Designing a minibinder against CyaY

The target is the iron-sulfur cluster assembly protein CyaY, the bacterial relative of frataxin. Its sequence is: MSLSEARFHDLVDATQQALEDLFDESGLDLDMENSAGVLTVKFEGGAQLIFSRQEPLRQLWLADRSGGFHFDYDEDSGKWVCEKSEELLGEMLERIVWERAGEKLDFDEI

The site is mostly a face of its beta sheet, including V38, I50, W61 and A63, bordered by P56 and L57 on a short helix and by charged residues such as K42, R65, E83 and K84. Our starting point is a 70-residue minibinder: NEEFEEEIEKLIIKAMLRIALRKYGVPEEEVEKYMKTYNPIIDALEDVEEARRFFKSALEYLKEKAAKNQ

Here is the predicted structure of the unmutated complex.
């Protein structure tokens, strides 16, 4: 296990803050809430993204109506990588936001 | 009473998740650590149908994790 508990939570907190900032700056009609370490983003039309954390596995979790995606942090790249698909979190979010909100946002810093 | 019925349905889903976690090999002492992740997700989902779809997805993930440990 390469991440300490404290470092894991620091990384997730930083990622969630960056996402909040990005979505705030986007101009999209969104409702956001960050409560108890869970960031919820609701798009116009009712689509919803939930960013949570699974501490026992040291994973960042993304949930939507279709299910859950589970990301491991790769220390070498400094990026969250989907366990199942190996897709970067930013790549997945670019696709999901395009599909759900019709907006192209730049998630390269995520 | 619609809010109350939704609350009951979400409690049922949470109970089913605890059962699934045990079934697929999560040690008893870790079940509530997993529920710290699941509970706020279920509570944040807008309706029971979304919560049920999330449960089905979580169940499939647990099955896959258990199969890889075989």
């Amino acid at each position: 296990m390469s991440l300490s508990e404290a470092r894991f939570h620091d990384l997730v907190d930083a990622t969630q803050q960056a996402l909040e900032d990005l979505f705030d700056e986007s101009g999209l009609d969104l409702d956001m809430e960050n409560s108890a370490g869970v960031l919820t983003v609701k798009f116009e039309g009712g689509a919803q993204l939930i960013f949570s954390r699974q501490e026992p596995l040291r994973q960042l979790w993304l949930a939507d109506r279709s299910g859950g995606f589970h990301f491991d942090y790769d220390e070498d790249s400094g990026k969250w990588v989907c366990e199942k698909s190996e897709e970067l979190l930013g790549e997945m979010l670019e696709r999901i936001v395009w599909e759900r909100a019709g907006e192209k946002l730049d998630f390269d810093e995520i | 009473n619609e809010e109350f019925e939704e609350e009951i349905e979400k409690l049922i889903i949470k109970a089913m998740l605890r059962i699934a976690l045990r079934k697929y090999g999560v040690p008893e002492e870790e079940v509530e650590k997993y529920m710290k992740t699941y509970n706020p997700i279920i509570d944040a989902l807008e309706d029971v149908e979304e919560a049920r779809r999330f449960f089905k997805s979580a169940l499939e993930y647990l099955k896959e994790k258990a199969a890889k440990n075989q």

It meets CyaY through helix 2, helix 3 and the loop between them. Each mutant is built on the best design so far, which I call the current lead. Every structure and binding effect here is computed, so however plausible it looks, it is a prediction and has not been measured.

1. E50→D, in binder helix 3, is predicted to enhance affinity. The glutamate has no lasting contact with CyaY, whereas the aspartate lies against target R65 and forms a salt bridge. The charge is the same, so the shorter side chain probably just places it better. This mutant becomes the current lead.

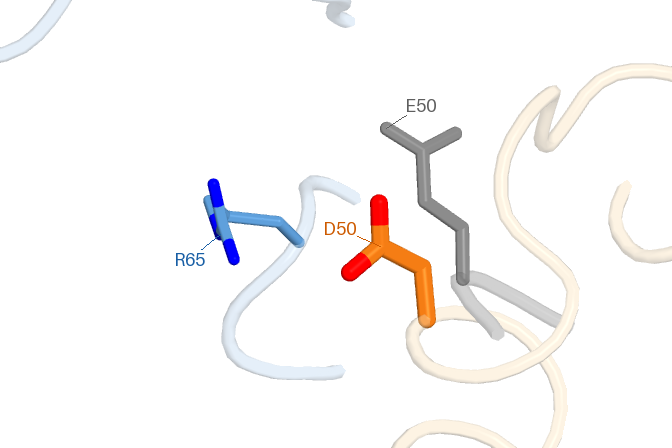
E50→D beside target R65, with the old side chain in gray, the new one in orange and target residues in blue. Here and below, any dashes link polar atoms that lie close in one sampled model; the discussion ignores those that don't recur across predictions.

2. Next come I41→S in helix 2 and D50→Y in helix 3. Compared with the current lead, the pair shows a large predicted loss of affinity. Binder I41 had rested on target I50 and S52, and binder D50 had paired with target R65, but the mutant cannot be placed reliably on CyaY. Losing either the hydrophobic patch or the charge could hurt, and this mutant cannot separate the two. We keep neither swap.

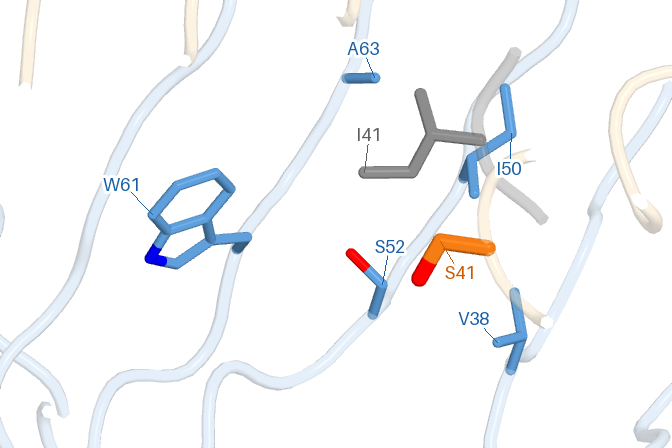
I41→S with target V38, I50, S52, W61 and A63.

3. E46→D, in the binder's loop, is predicted to bind on par with the current lead. The glutamate leans on target K42, forms a salt bridge with it and makes a backbone hydrogen bond to target Q48. The aspartate retains only the salt bridge, which suggests that the charge pairing matters most here. E46 stays.

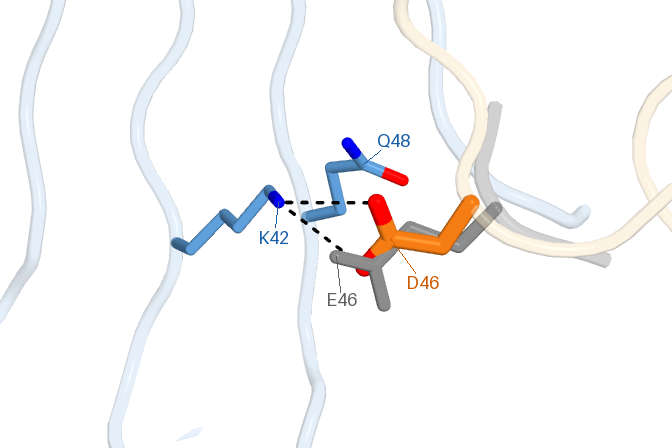
E46→D with target K42 and Q48.

4. E46→R, at the same loop position, is predicted to lower affinity. The salt bridge and backbone hydrogen bond both go, and the arginine only grazes target K42 and Q48. A positive side chain facing a lysine is the likely problem, and the swap is dropped.

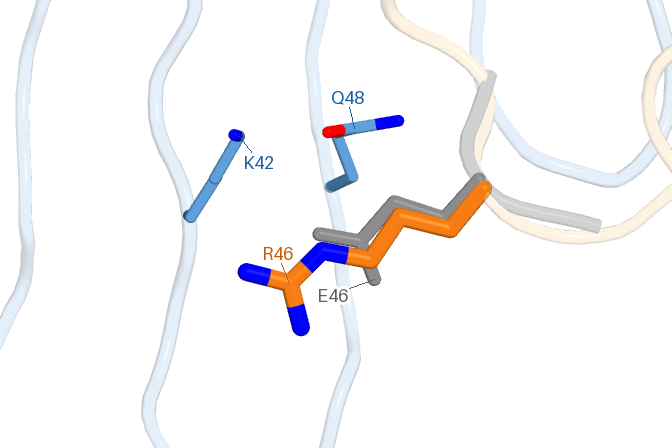
E46→R with target K42 and Q48.

5. With L45→T in the loop and R53→L in helix 3, the binder shows a predicted loss of affinity against the current lead. Binder L45 had covered target I50, while binder R53 had hydrogen-bonded to the backbone of target R65, despite their like charges. The mutant has no dependable docked position. A smaller, more polar residue over the sheet could be responsible, as could the removal of the arginine. Both are discarded.

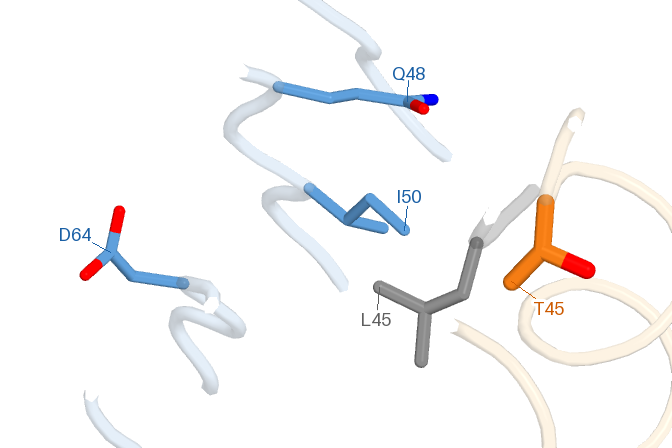
L45→T with target Q48, I50 and D64.

6. D50→L, in helix 3, is expected to bind far more weakly than the current lead. Leucine cannot form the salt bridge to target R65, and no convincing complex emerges. The original glutamate docked without that bridge, though, so its loss is probably only part of the story. A hydrophobic group may simply be unwelcome beside this arginine. D50 stays.

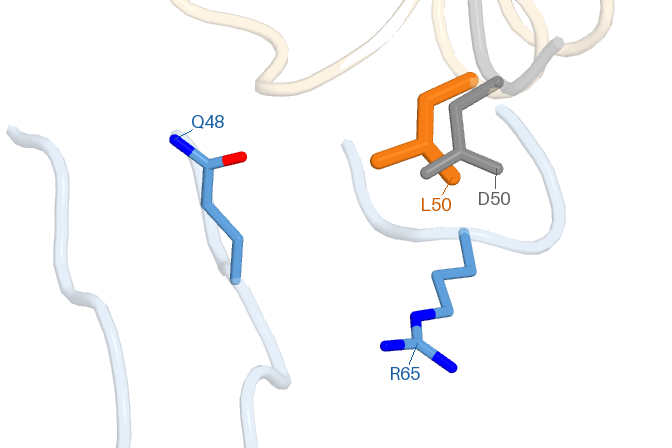
D50→L with target Q48 and R65.

7. L45→F, in the loop, is predicted to enhance affinity. Like the leucine, the phenylalanine covers target I50, and it also reaches target D64. Elsewhere, binder F54 settles against target G68, while binder R53 loses its hydrogen bond to the backbone of target R65. The broad ring presumably covers this part of the sheet more fully. This is now the current lead.

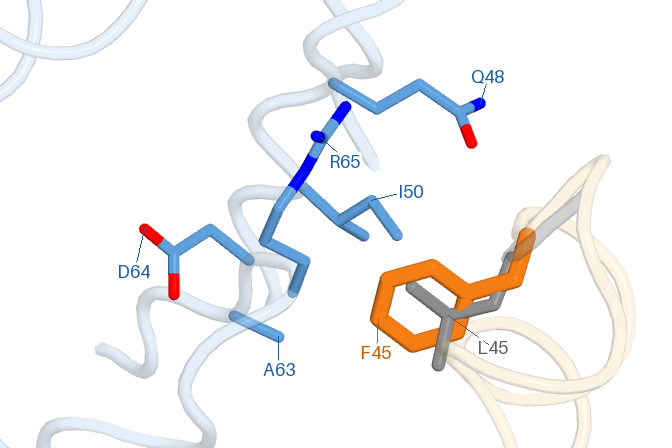
L45→F with target Q48, I50, A63, D64 and R65.

8. E46→D comes up again, now next to F45 in the loop, and shows no predicted change in affinity from the current lead. This time the aspartate keeps both the salt bridge to target K42 and the backbone hydrogen bond to target Q48, and it rests against Q48. Either acid seems to serve, and we stay with E46.

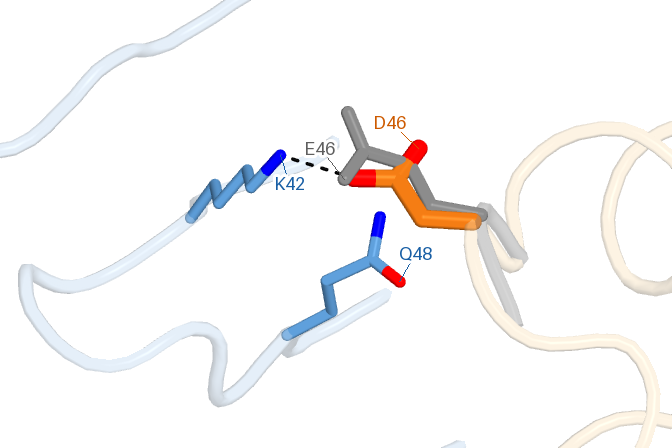
E46→D in the F45 background, with target K42 and Q48.

9. Y61→H, in helix 3, is modelled as about as tight as the current lead. The tyrosine touches target L57, W61 and H70 and hydrogen-bonds to target Q59 and E83. The smaller histidine keeps just the H70 contact and the E83 bond, while binder K65 comes to lie against target L57. Those retained contacts, perhaps helped by K65, appear to be enough. The swap is not kept.

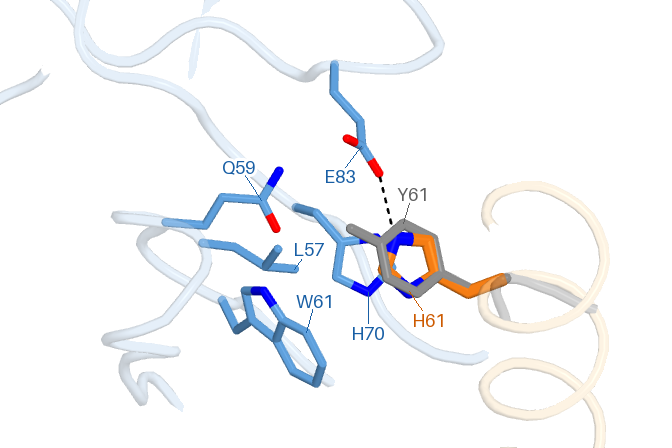
Y61→H with target L57, Q59, W61, H70 and E83.

10. Y61→W, at the same position, is predicted to enhance affinity greatly. The tryptophan keeps the tyrosine's contacts with target L57, W61 and H70 and its hydrogen bond to E83, and trades the bond to Q59 for one to H70. Binder T37 loses a hydrogen bond to target Q54. All three rings tried here can bond to E83, so the advantage plausibly comes from the larger indole fitting more snugly among these side chains. This becomes the current lead.

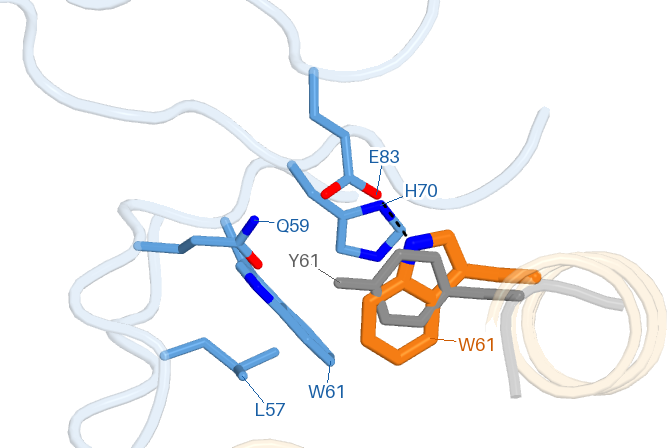
Y61→W with target L57, Q59, W61, H70 and E83.

11. The binder carrying R18→E in helix 1 and Y38→M in helix 2 shows a large predicted loss of affinity relative to the current lead. Position 18 has no persistent contact with CyaY either way, and methionine still touches target W61, as the tyrosine did. However, binder T37, I41 and F54 lose their contacts with target W61, A63 and G67 respectively, although T37 regains its bond to target Q54. Losing the ring may unsettle the interface, but the charge reversal could also disturb the binder's own fold. Neither is kept.

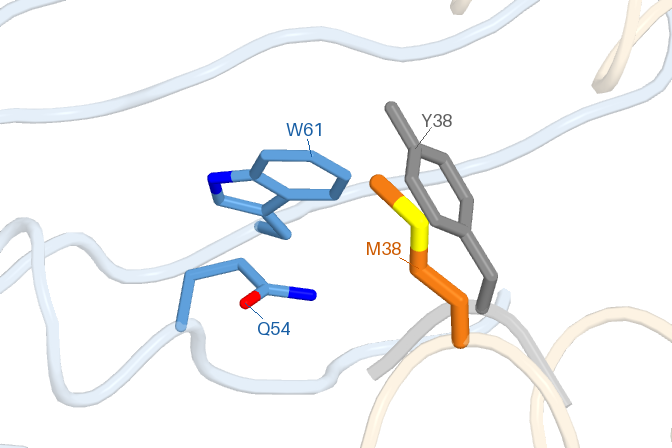
Y38→M with target Q54 and W61.

12. Y34→I, in helix 2, is predicted to bind more weakly than the current lead. The tyrosine lies against target Q54, which the isoleucine hardly reaches. Binder K33, T37 and I41 also slip off target P56, R53 and A63 respectively. A hydrogen bond from T37 to Q54 and a contact between binder W61 and target E83 appear but do not compensate. The long ring may help seat this part of the helix, and Y34 stays.

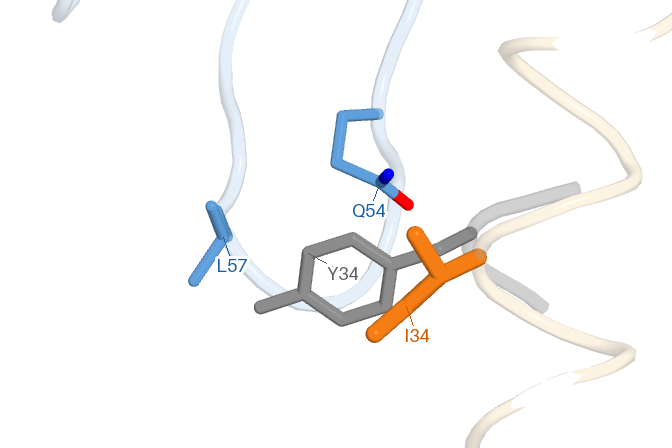
Y34→I with target Q54 and L57.

13. K33→S, in helix 2, is predicted to preserve affinity. Both side chains touch target P56, and the serine adds a hydrogen bond to target Q54, while binder I41 loses contact with target A63. The gain and loss may cancel, or an exposed hydrogen bond may be worth little in competition with water. The current lead is unchanged.

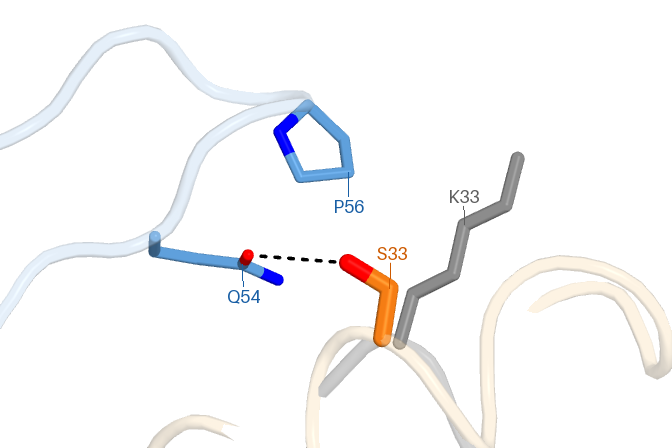
K33→S with target Q54 and P56.

14. R22→K, in helix 1, shows no predicted change in affinity compared with the current lead. Neither residue keeps up any contact with CyaY and the charge is conserved, so there is little reason to expect a difference. R22 stays.

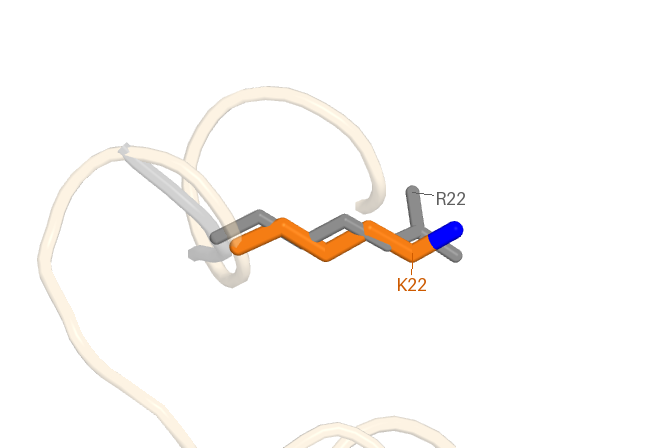
R22→K, with no target residue close enough to be drawn.

15. Y38→H, in helix 2, is expected to be far looser than the current lead. The histidine still touches target W61, but binder T37, I41 and F45 lose their contacts with target R53, A63 and D64 respectively. Since this is a single swap, it does show that the prediction is sensitive to position 38. Together with the methionine mutant, it suggests that touching target W61 is not enough, and that the tyrosine's size and shape help position its neighbours. We keep Y38.

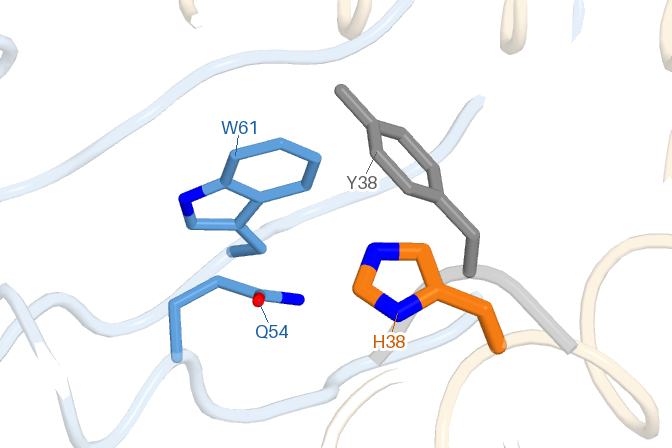
Y38→H with target Q54 and W61.

16. K33→S together with P40→H, both in helix 2, is predicted to enhance affinity. The serine still touches target P56 and bonds to target Q54 through both side chain and backbone, while the histidine sits on target V38 as the proline did. Binder E30 now reaches target P56, and binder Y34 reaches target W61. Binder T37 trades close packing with target R53 and Q54 for a hydrogen bond to Q54, and binder F54 leaves target G67.

Because K33→S alone was neutral, the gain seems to need P40→H, either by itself or in partnership with the serine. The histidine's own contacts do not explain it, but removing a proline may let the helix settle differently. Both swaps go into the current lead.

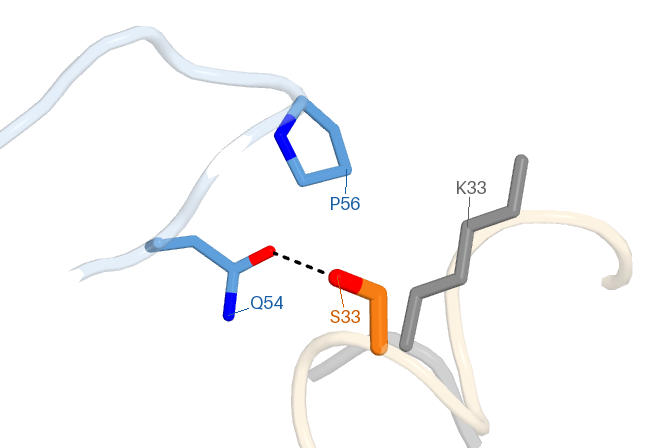
K33→S, from the mutant that also carries P40→H, with target Q54 and P56.

17. With K65→R in helix 3, the binder shows no predicted change in affinity from the current lead. The lysine only brushes target L57, whereas the arginine lies against it and forms a salt bridge with target E83. That looks like a gain, but a flexible ion pair at the rim may add little. K65 stays.

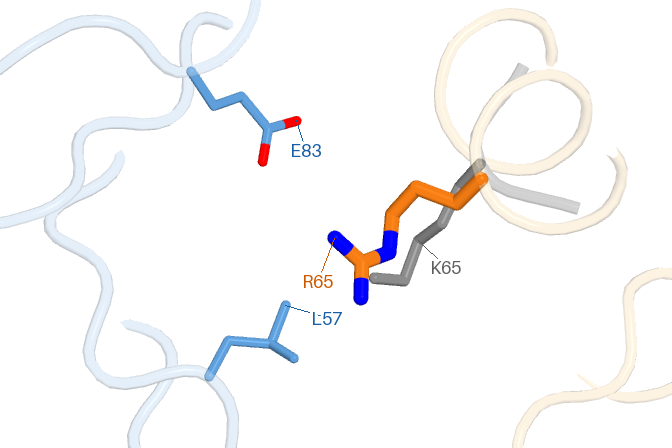
K65→R with target L57 and E83.

18. E46→P, in the loop, is predicted to bind far more weakly than the current lead. The salt bridge to target K42 and the backbone hydrogen bond to target Q48 disappear, leaving only a glancing contact with Q48. Binder F45 also loses target A63, and new contacts from binder F54 to target G67 and binder K65 to target L57 do not make up for it. Beyond removing the charge, proline probably constrains the loop that presents F45. The swap is dropped.

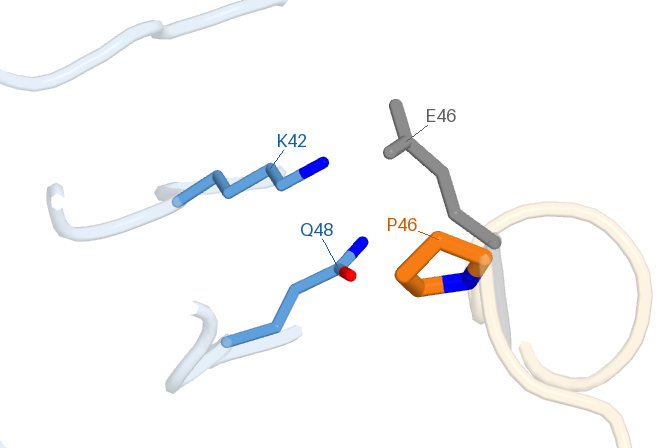
E46→P with target K42 and Q48.

The best design overall is mutant 16, which carries K33→S, P40→H, L45→F, E50→D and Y61→W. It has a confidently modelled interface and is predicted to bind far more tightly than the starting design. Its sequence is: NEEFEEEIEKLIIKAMLRIALRKYGVPEEEVESYMKTYNHIIDAFEDVEDARRFFKSALEWLKEKAAKNQ

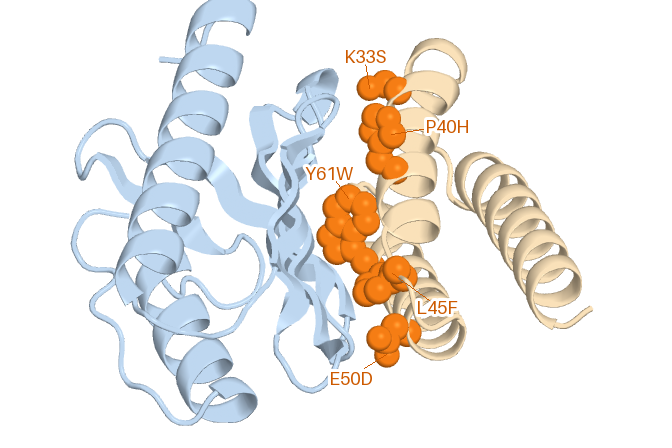
The final complex, with the target in pale blue, the binder in pale orange and the side chains that differ from the start as orange spheres.

So what does CyaY want from a binder? The predictions favor broad hydrophobic coverage of its sheet, with phenylalanine at binder position 45 over target I50 and A63, supported by binder I41 and F54. They favor tryptophan at binder position 61, among target L57, W61, H70 and E83, and tyrosines at binder positions 34 and 38, near target Q54 and W61. Around that core they favor two acids: aspartate at binder position 50 for target R65, and either glutamate or aspartate at binder position 46 for target K42. In helix 2, serine at 33 with histidine at 40 is favored as a pair.

The predictions argue against leucine at binder position 50, arginine or proline at 46, and smaller replacements for the two tyrosines. Small polar residues at 41 and 45 are suspect too, though they were only tried alongside other swaps. An extra hydrogen bond or salt bridge at the rim is not, by itself, a reason to expect tighter binding.